Researcher: The target is an esterase/lipase family protein from Pseudomonadota.

Target sequence: MTAIPKTRVLFVHGMGRSPLSGWPMLRQLKAAGFEVGCFGYFTSVESFSCIAERLARRIAEIAAQGEYILIGHSLGGVLIRAAVNSLPATVRLPAHVFLLGSPTRASRLAQRFGRNPVFRRLTGDCG

Starting minibinder sequence: QIHFFNPNGQPPPKLPNLSPETIRVIEIIFDWLIELILEEGEDPNEIEIILEDDGETYIIRKIL

Structure prediction before any mutation:
Amino acid sequence: MTAIPKTRVLFVHGMGRSPLSGWPMLRQLKAAGFEVGCFGYFTSVESFSCIAERLARRIAEIAAQGEYILIGHSLGGVLIRAAVNSLPATVRLPAHVFLLGSPTRASRLAQRFGRNPVFRRLTGDCG
Amino acid sequence: QIHFFNPNGQPPPKLPNLSPETIRVIEIIFDWLIELILEEGEDPNEIEIILEDDGETYIIRKIL
Repeated sequence: MTAIPKTRVLFVHGMGRSPLSGWPMLRQLKAAGFEVGCFGYFTSVESFSCIAERLARRIAEIAAQGEYILIGHSLGGVLIRAAVNSLPATVRLPAHVFLLGSPTRASRLAQRFGRNPVFRRLTGDCG
Repeated sequence: QIHFFNPNGQPPPKLPNLSPETIRVIEIIFDWLIELILEEGEDPNEIEIILEDDGETYIIRKIL
């Protein structure tokens, strides 16, 4: 289908259970005329580098279709940086990248107290 | 209260010419973040937007 050249938005969720965590935002973006999608991953069964590689391939597919924007929350923003840094020079770069931080002391404290689960999942083997 | 760029009172960095589409994305993201911050019982006036040196990457986070 030849569509109006809509900018695509890919959302990469943070440490959470579902790629739907940003659904209220994505719904508003869709209503505003963007084509939205989300990228899902499971840190319990995938290593960081495997997730970043999968994300890079998804980004390359989107980049081939036109202009796009990346939005990442917390770990999702870290994944976006890694994935974009790994893109071949032939791949269109995102028009904008929005990195929505984990900006609070509570987030740092949760990471500190949950060091084993979070760090294990982030440093786990590919696969 | 709510700004696209640095709310700390520092002069904004050189700003790219933002398209209306980009502004809409920023507004939608900001509204979503404000709702999250209010649900946590915090003050939404302490959010900052930082534009990185590449001119394309926006960091949106709470000021400590």

Modeller: All the structures and effects on binding here are computed predictions, plausible but not measured.

Researcher: What's the verdict on I28S in the binder?

Modeller: Favourable: predicted binding improves. In the binder's first helix, I28 lies against target M25, Q28 and L29. Serine gives up M25, keeps L29 and hydrogen-bonds to Q28. That polar pairing may help, though the pose also shifts and binder E21 loses its hydrogen bond to target T7. This mutant becomes the baseline.

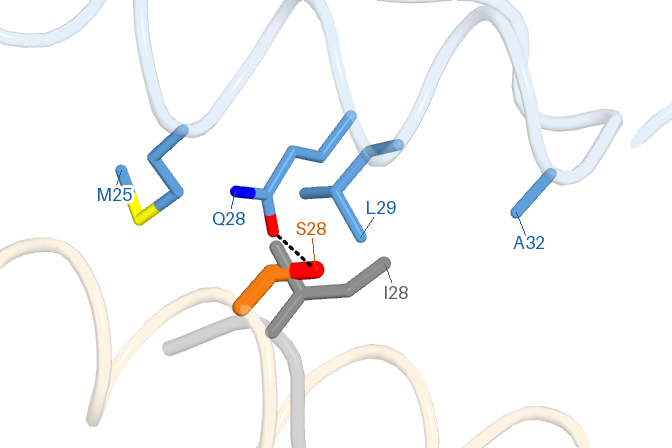
I28S beside target M25, Q28 and L29, with the old side chain gray, the new one orange and target residues blue. In every panel, a dashed line is a polar contact in that particular model; a bond that most other predictions lack is treated as absent in the text.

Researcher: If the baseline acquires W32F, which way would binding move?

Modeller: Downward, the prediction says. On the same helix, W32 nestles among target F11, S21, G22, P24, M25, H73 and L100, and hydrogen-bonds to the S21 backbone. The smaller phenylalanine ring has no donor for that bond and also loses P24 and H73, which probably explains the drop.

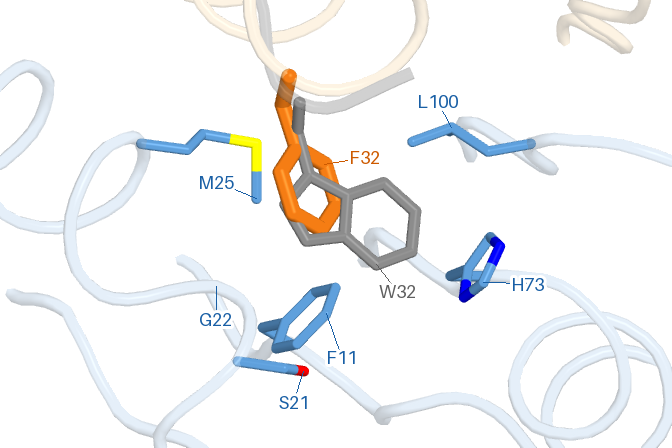
W32F near target F11, S21, M25 and H73, with the old binder laid onto the new pose.

Researcher: Following S28T/T57N/Y58R/I60K, how does the binder compare with the baseline?

Modeller: It is predicted to bind far worse, and cannot be placed reliably on the target. Binder T57, Y58 and I60, in the third strand, normally cover target H96 through L100. More polar or charged side chains plausibly suit that greasy stretch poorly, but no single swap can be blamed.

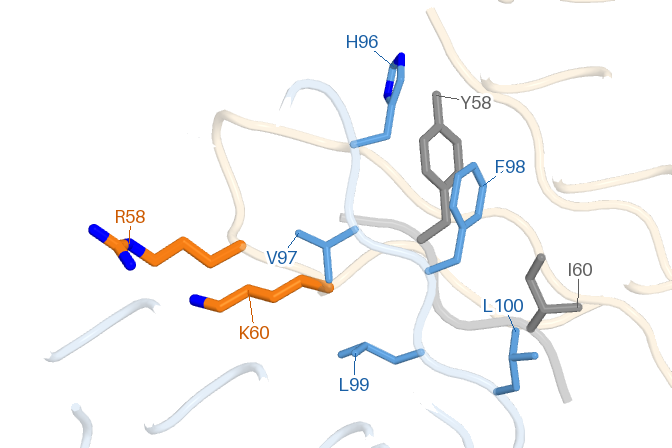
Y58R and I60K against target H96 through L100, with the mutant laid onto the earlier pose.

Researcher: Up, down, or flat: binding after W32F/D53H?

Modeller: Up, by a large predicted margin. F32 again makes fewer contacts than tryptophan, but in the second strand, where D53 has no stable partner, histidine rests against target H96 and hydrogen-bonds to it. The pose shifts: binder E56 and T57 in the third strand let go, while I49 meets target L100 and I50 pairs with the backbone of target L99. Since W32F alone hurts, D53H appears to drive the gain, at least alongside F32. Both enter the baseline.

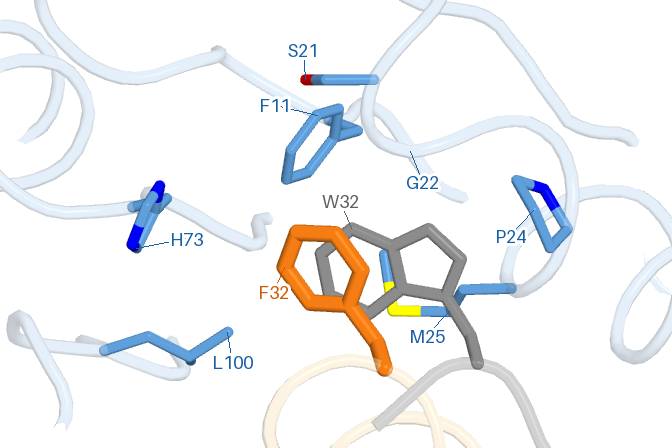
W32F among target F11, G22, M25 and L100.

Researcher: Is the E48F mutant an upgrade or a downgrade?

Modeller: A large predicted downgrade. Second-strand E48 touches target A106. Phenylalanine keeps that contact and, in a shifted pose, adds target S102, P103 and a backbone hydrogen bond with G101. These richer contacts don't explain the loss.

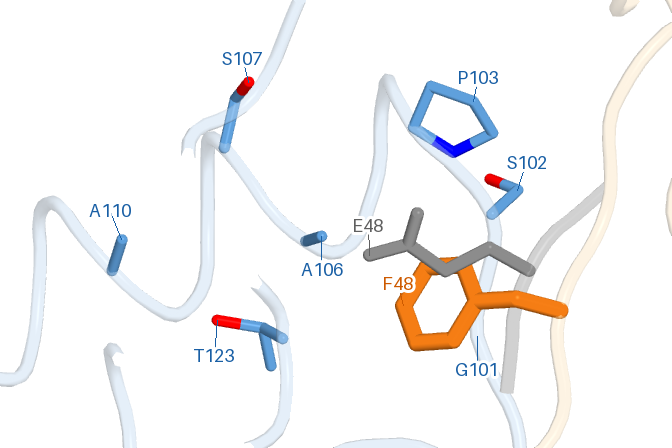
E48F near target G101, S102, P103 and A106.

Researcher: What's the verdict on L33I/E42K/E48L/E52D?

Modeller: Very unfavourable, with much weaker predicted binding and no trustworthy pose. In the baseline, binder L33, E42 and E48 touch target L100, T104 and A106 respectively, and E52 pairs with the backbone of target V97. Helix, loop and strand all change together, so the cause stays open.

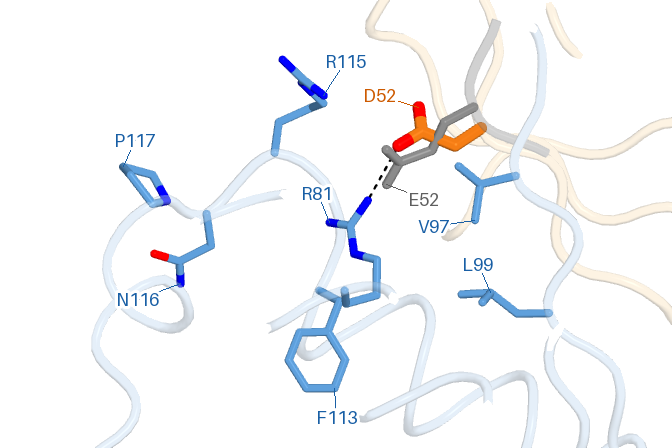
E52D near target R81, V97 and L99.

Researcher: Suppose the baseline takes on T22H. Where would binding go?

Modeller: Down, in the prediction. Helix residue T22 contacts target H96 and hydrogen-bonds to it, and histidine does both too. The compact threonine may simply fit better, but the contacts show no reason.

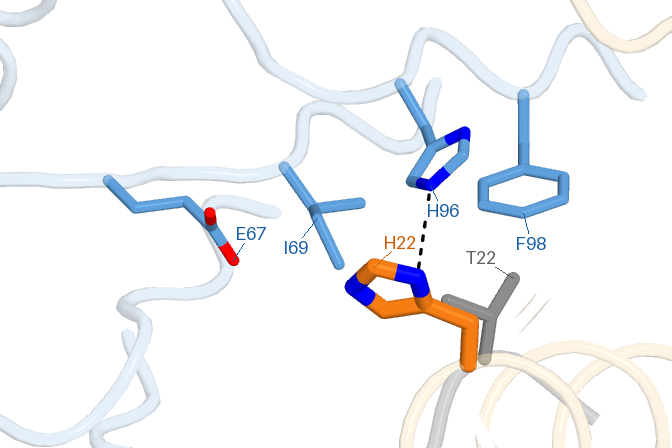
T22H beside target H96 and F98.

Researcher: After E21L, how does the binder compare with the baseline?

Modeller: It is expected to bind comparably. Helix residue E21 only grazes target F34, and leucine just brushes F34 and A32, probably burying too little surface to matter. The baseline stays.

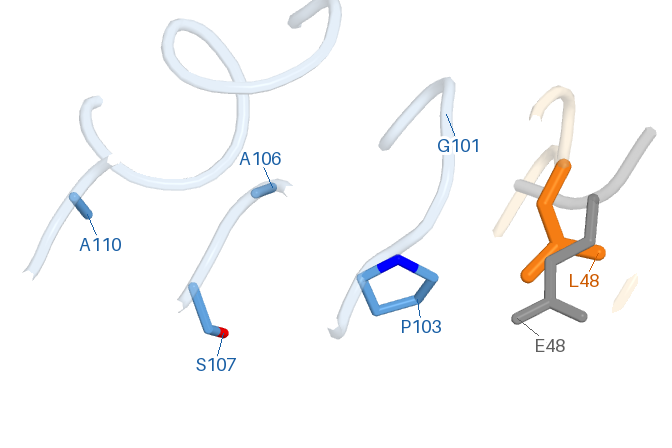
E48L is shown near target G101, P103 and A106.

Researcher: Going back one step, to the mutant tried between T22H and E21L: is binding up, down, or flat after E48L/T57F?

Modeller: Far down, as modelled. Leucine trades E48's contact with target A106 for P103 and a backbone hydrogen bond with G101. Third-strand T57 skims target P117, whereas phenylalanine finds no lasting partner. The result echoes E48F, hinting that position 48 prefers glutamate to a hydrophobic residue, though T57F may contribute. The subsequent E21L mutant carries neither swap.

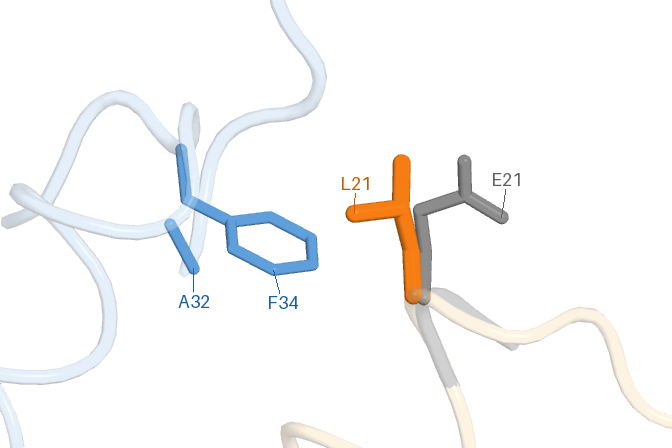
E21L beside target A32 and F34.

Researcher: Is L36A/I49P an upgrade or a downgrade?

Modeller: A steep predicted downgrade. Helix position 36 only skims target R17 and H73 with either residue. Strand residue I49 sits against target L100, which proline hardly reaches, and binder I29 and I37 lose target M25 and P103. Proline lacks a backbone NH and tends to distort strands, making it the likelier culprit, though it isn't tested alone.

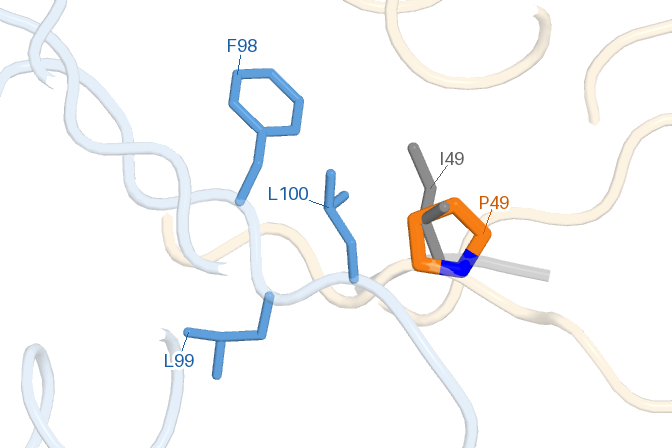
I49P beside target F98, L99 and L100.

Researcher: What's the verdict on V25K/E42N?

Modeller: Strongly unfavourable for predicted binding, with no dependable pose. Helix residue V25 sits among target L29, F34 and F98, where burying a lysine's charge should be costly. Loop residue E42 touches target T104, so its replacement could matter too.

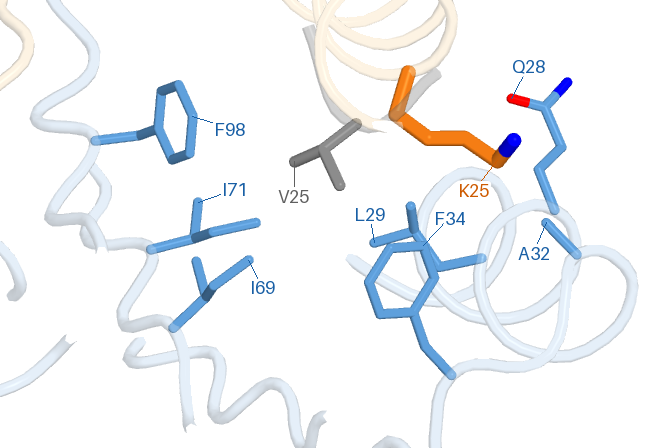
V25K among target L29, F34 and F98.

Researcher: If the baseline acquires E52V, which direction would binding move?

Modeller: Probably nowhere; the prediction stays flat. This strand side chain moves its contact from target F119 to V97, while the backbone hydrogen bond with V97 survives. That bond may matter more than the charge. The swap isn't kept.

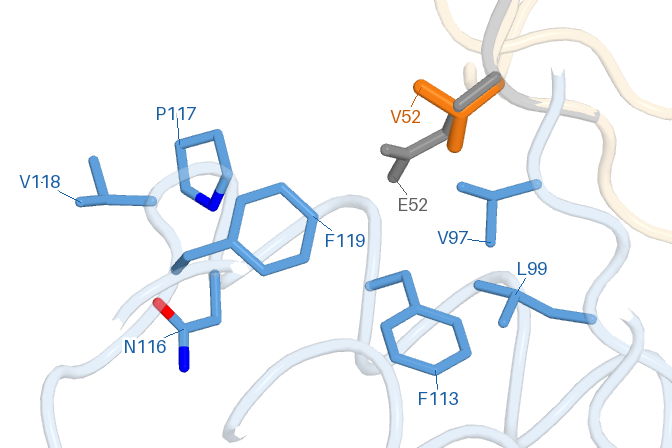
E52V near target V97 and F119.

Researcher: Following L33K, how does the binder measure up?

Modeller: It is predicted to bind worse than the baseline. Helix residue L33 leans on target L100, whereas lysine holds no consistent contact, and binder I37 loses target P103. Reduced hydrophobic cover is the likely cost.

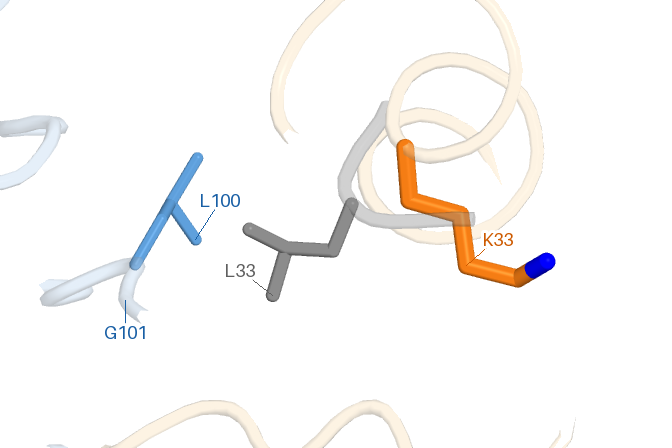
L33K beside target L100 and G101.

Researcher: Up, down, or flat after E21K?

Modeller: Flat, by prediction. Lysine contacts target F34 more fully than glutamate and hydrogen-bonds to target T7. Such a bond at the rim may gain little because water competes for it. The baseline is unchanged.

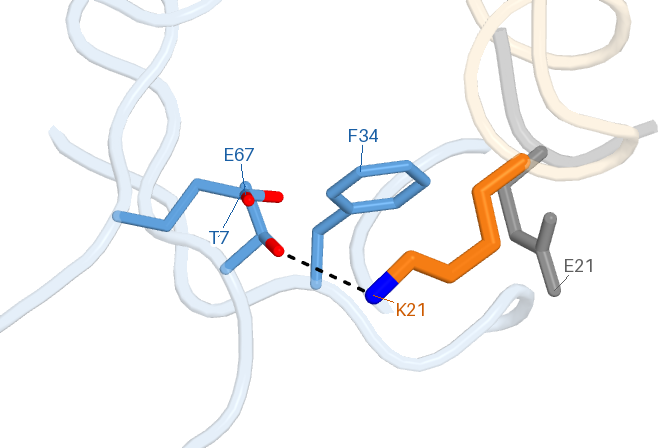
E21K near target T7 and F34.

Researcher: Is V25W an upgrade or a downgrade?

Modeller: A major downgrade in modelled binding. Valine fits against target L29, F34 and F98, but tryptophan retains only F34. The pose shifts, separating binder T22 from target H96 and binder S28 from target L29. The ring seems too bulky for the site.

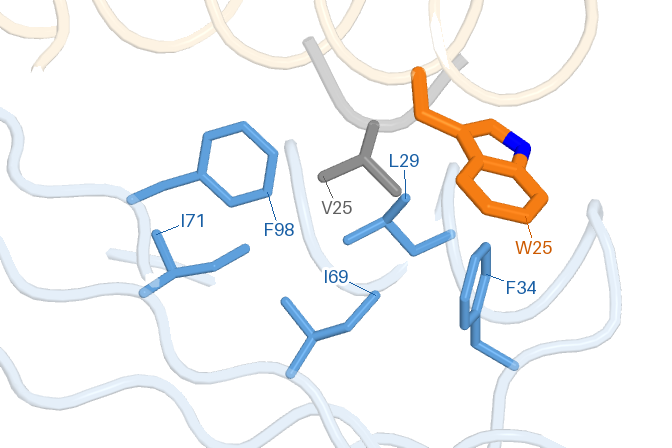
V25W near target L29, F34 and F98.

Researcher: What's the verdict on E21Q/S28I/E40R/E52I?

Modeller: Favourable: computed binding improves. Q21 settles against target F34. I28 returns, exchanging serine's hydrogen bond for nonpolar contact across target M25, Q28 and L29. On the helix, R40 loses glutamate's salt bridge with target R17 and only brushes S102 and P103. I52 keeps the backbone bond with target V97 and moves its side chain there from F119. Added hydrophobic contact may help, but no swap earns the credit alone, especially as serine beat isoleucine at 28 earlier. All four join the baseline.

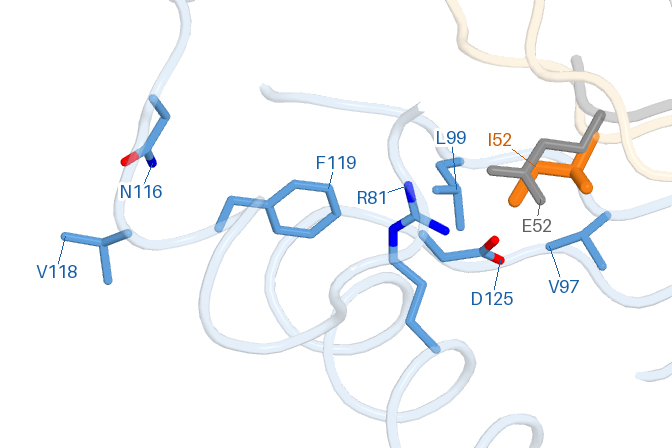
E52I near target V97, L99 and F119.

Researcher: Were this baseline to gain V25A/I50T, where would binding move?

Modeller: Nowhere much, in the prediction. Alanine keeps target F34 but loses L29 and F98, while threonine preserves I50's backbone bond and side-chain contact with target L99. The pose shifts, and binder I37 and E48 lose target P103 and A106. Position 25 seems to tolerate shrinking better than enlargement. Neither swap is kept.

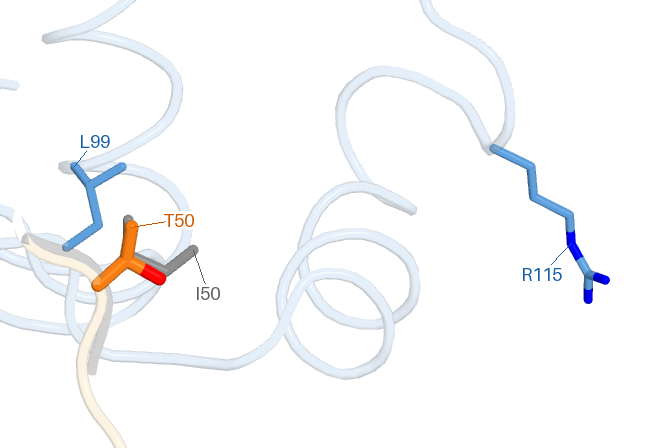
I50T beside target L99 and R115.

Researcher: Following Q21N/L33H/E46D/R61I, how does the binder compare?

Modeller: Its predicted binding is worse than the baseline's. The shorter N21 scarcely reaches target F34, H33 still meets target L100, and strand positions 46 and 61 have no regular partner before or after. In the shifted pose, binder F5 gains target F113 while binder I37 loses target P103. A more polar residue at 33 may hurt, but it isn't isolated here.

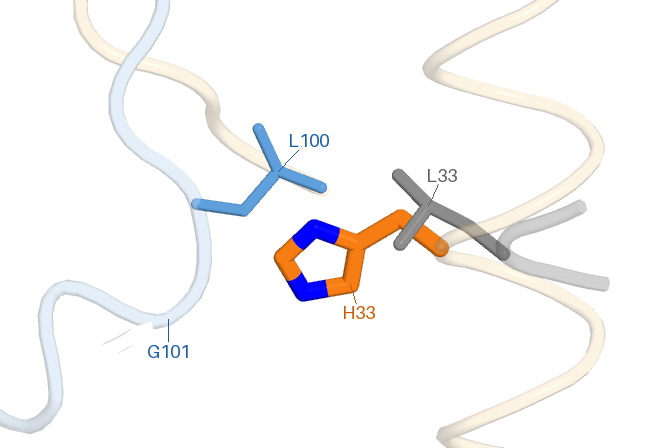
L33H beside target L100 and G101.

Researcher: Up, down, or flat: binding after N8D/L33R/I49L/H53D?

Modeller: Down, as computed. Loop residue D8 now grazes target Q111 and R115. R33 keeps target L100 and adds hydrogen bonds to the backbone of G101 and S102. However, L49 loses target L100, retaining F98, and D53 hydrogen-bonds to target H96 without histidine's snug fit against it. Those losses may outweigh the new bonds.

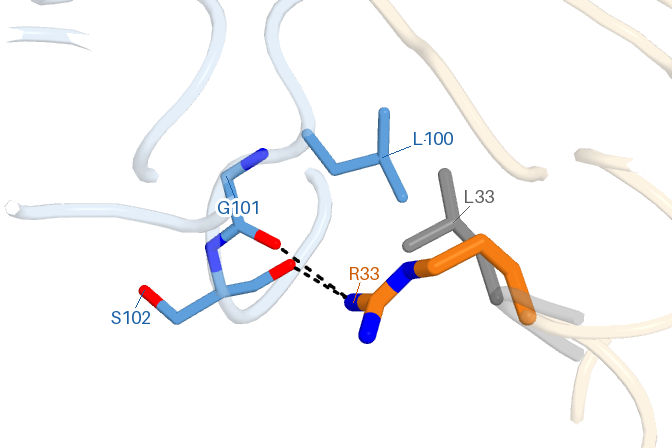
L33R beside target L100, G101 and S102.

Researcher: Which design comes out best overall?

Modeller: The E21Q/S28I/E40R/E52I mutant, which has a confidently modelled interface and is predicted to bind far better than the start. With position 28 restored, its net swaps are E21Q/W32F/E40R/E52I/D53H.

Its sequence: QIHFFNPNGQPPPKLPNLSPQTIRVIEIIFDFLIELILERGEDPNEIEIILIHDGETYIIRKIL

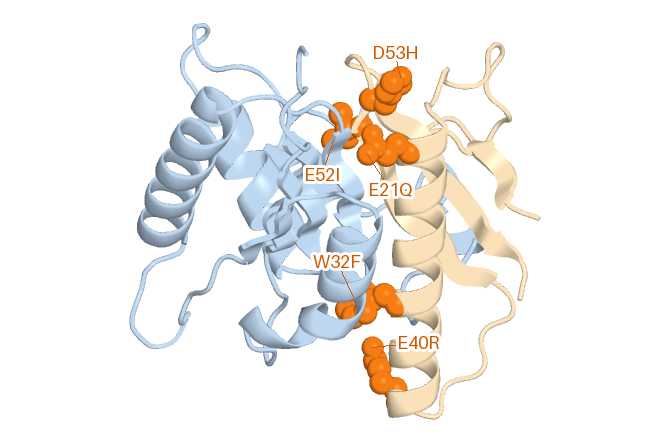
The whole final complex, with the target pale blue, the binder pale orange and side chains that differ from the start as orange spheres.

Researcher: What does this target want from a binder?

Modeller: The predictions favour a hydrophobic helix face beside a strand that pairs with the target's own. On the binder's helix, V25, I26, I28, I29, F32 and L33 cover the surface around target M25, L29, F34, F98 and L100. Position 25 does best small and nonpolar, and 33 as leucine, while 21 is tolerant and the preference at 28 may depend on context.

On the binder's second strand, positions 50 and 52 make backbone bonds with target L99 and V97 and accept beta-branched side chains, while I49 covers target F98 and L100. At the polar edges, binder T22 and H53 hydrogen-bond to target H96, and binder E39 forms a salt bridge with target R17.

The predictions disfavour bulk at binder position 25, histidine at 22, lysine at 33 and phenylalanine in place of E48. Combined swaps also cast doubt on charge at 25, leucine at 48 and proline at 49. They favour preserving the close hydrophobic fit and strand pairing over simply adding contacts.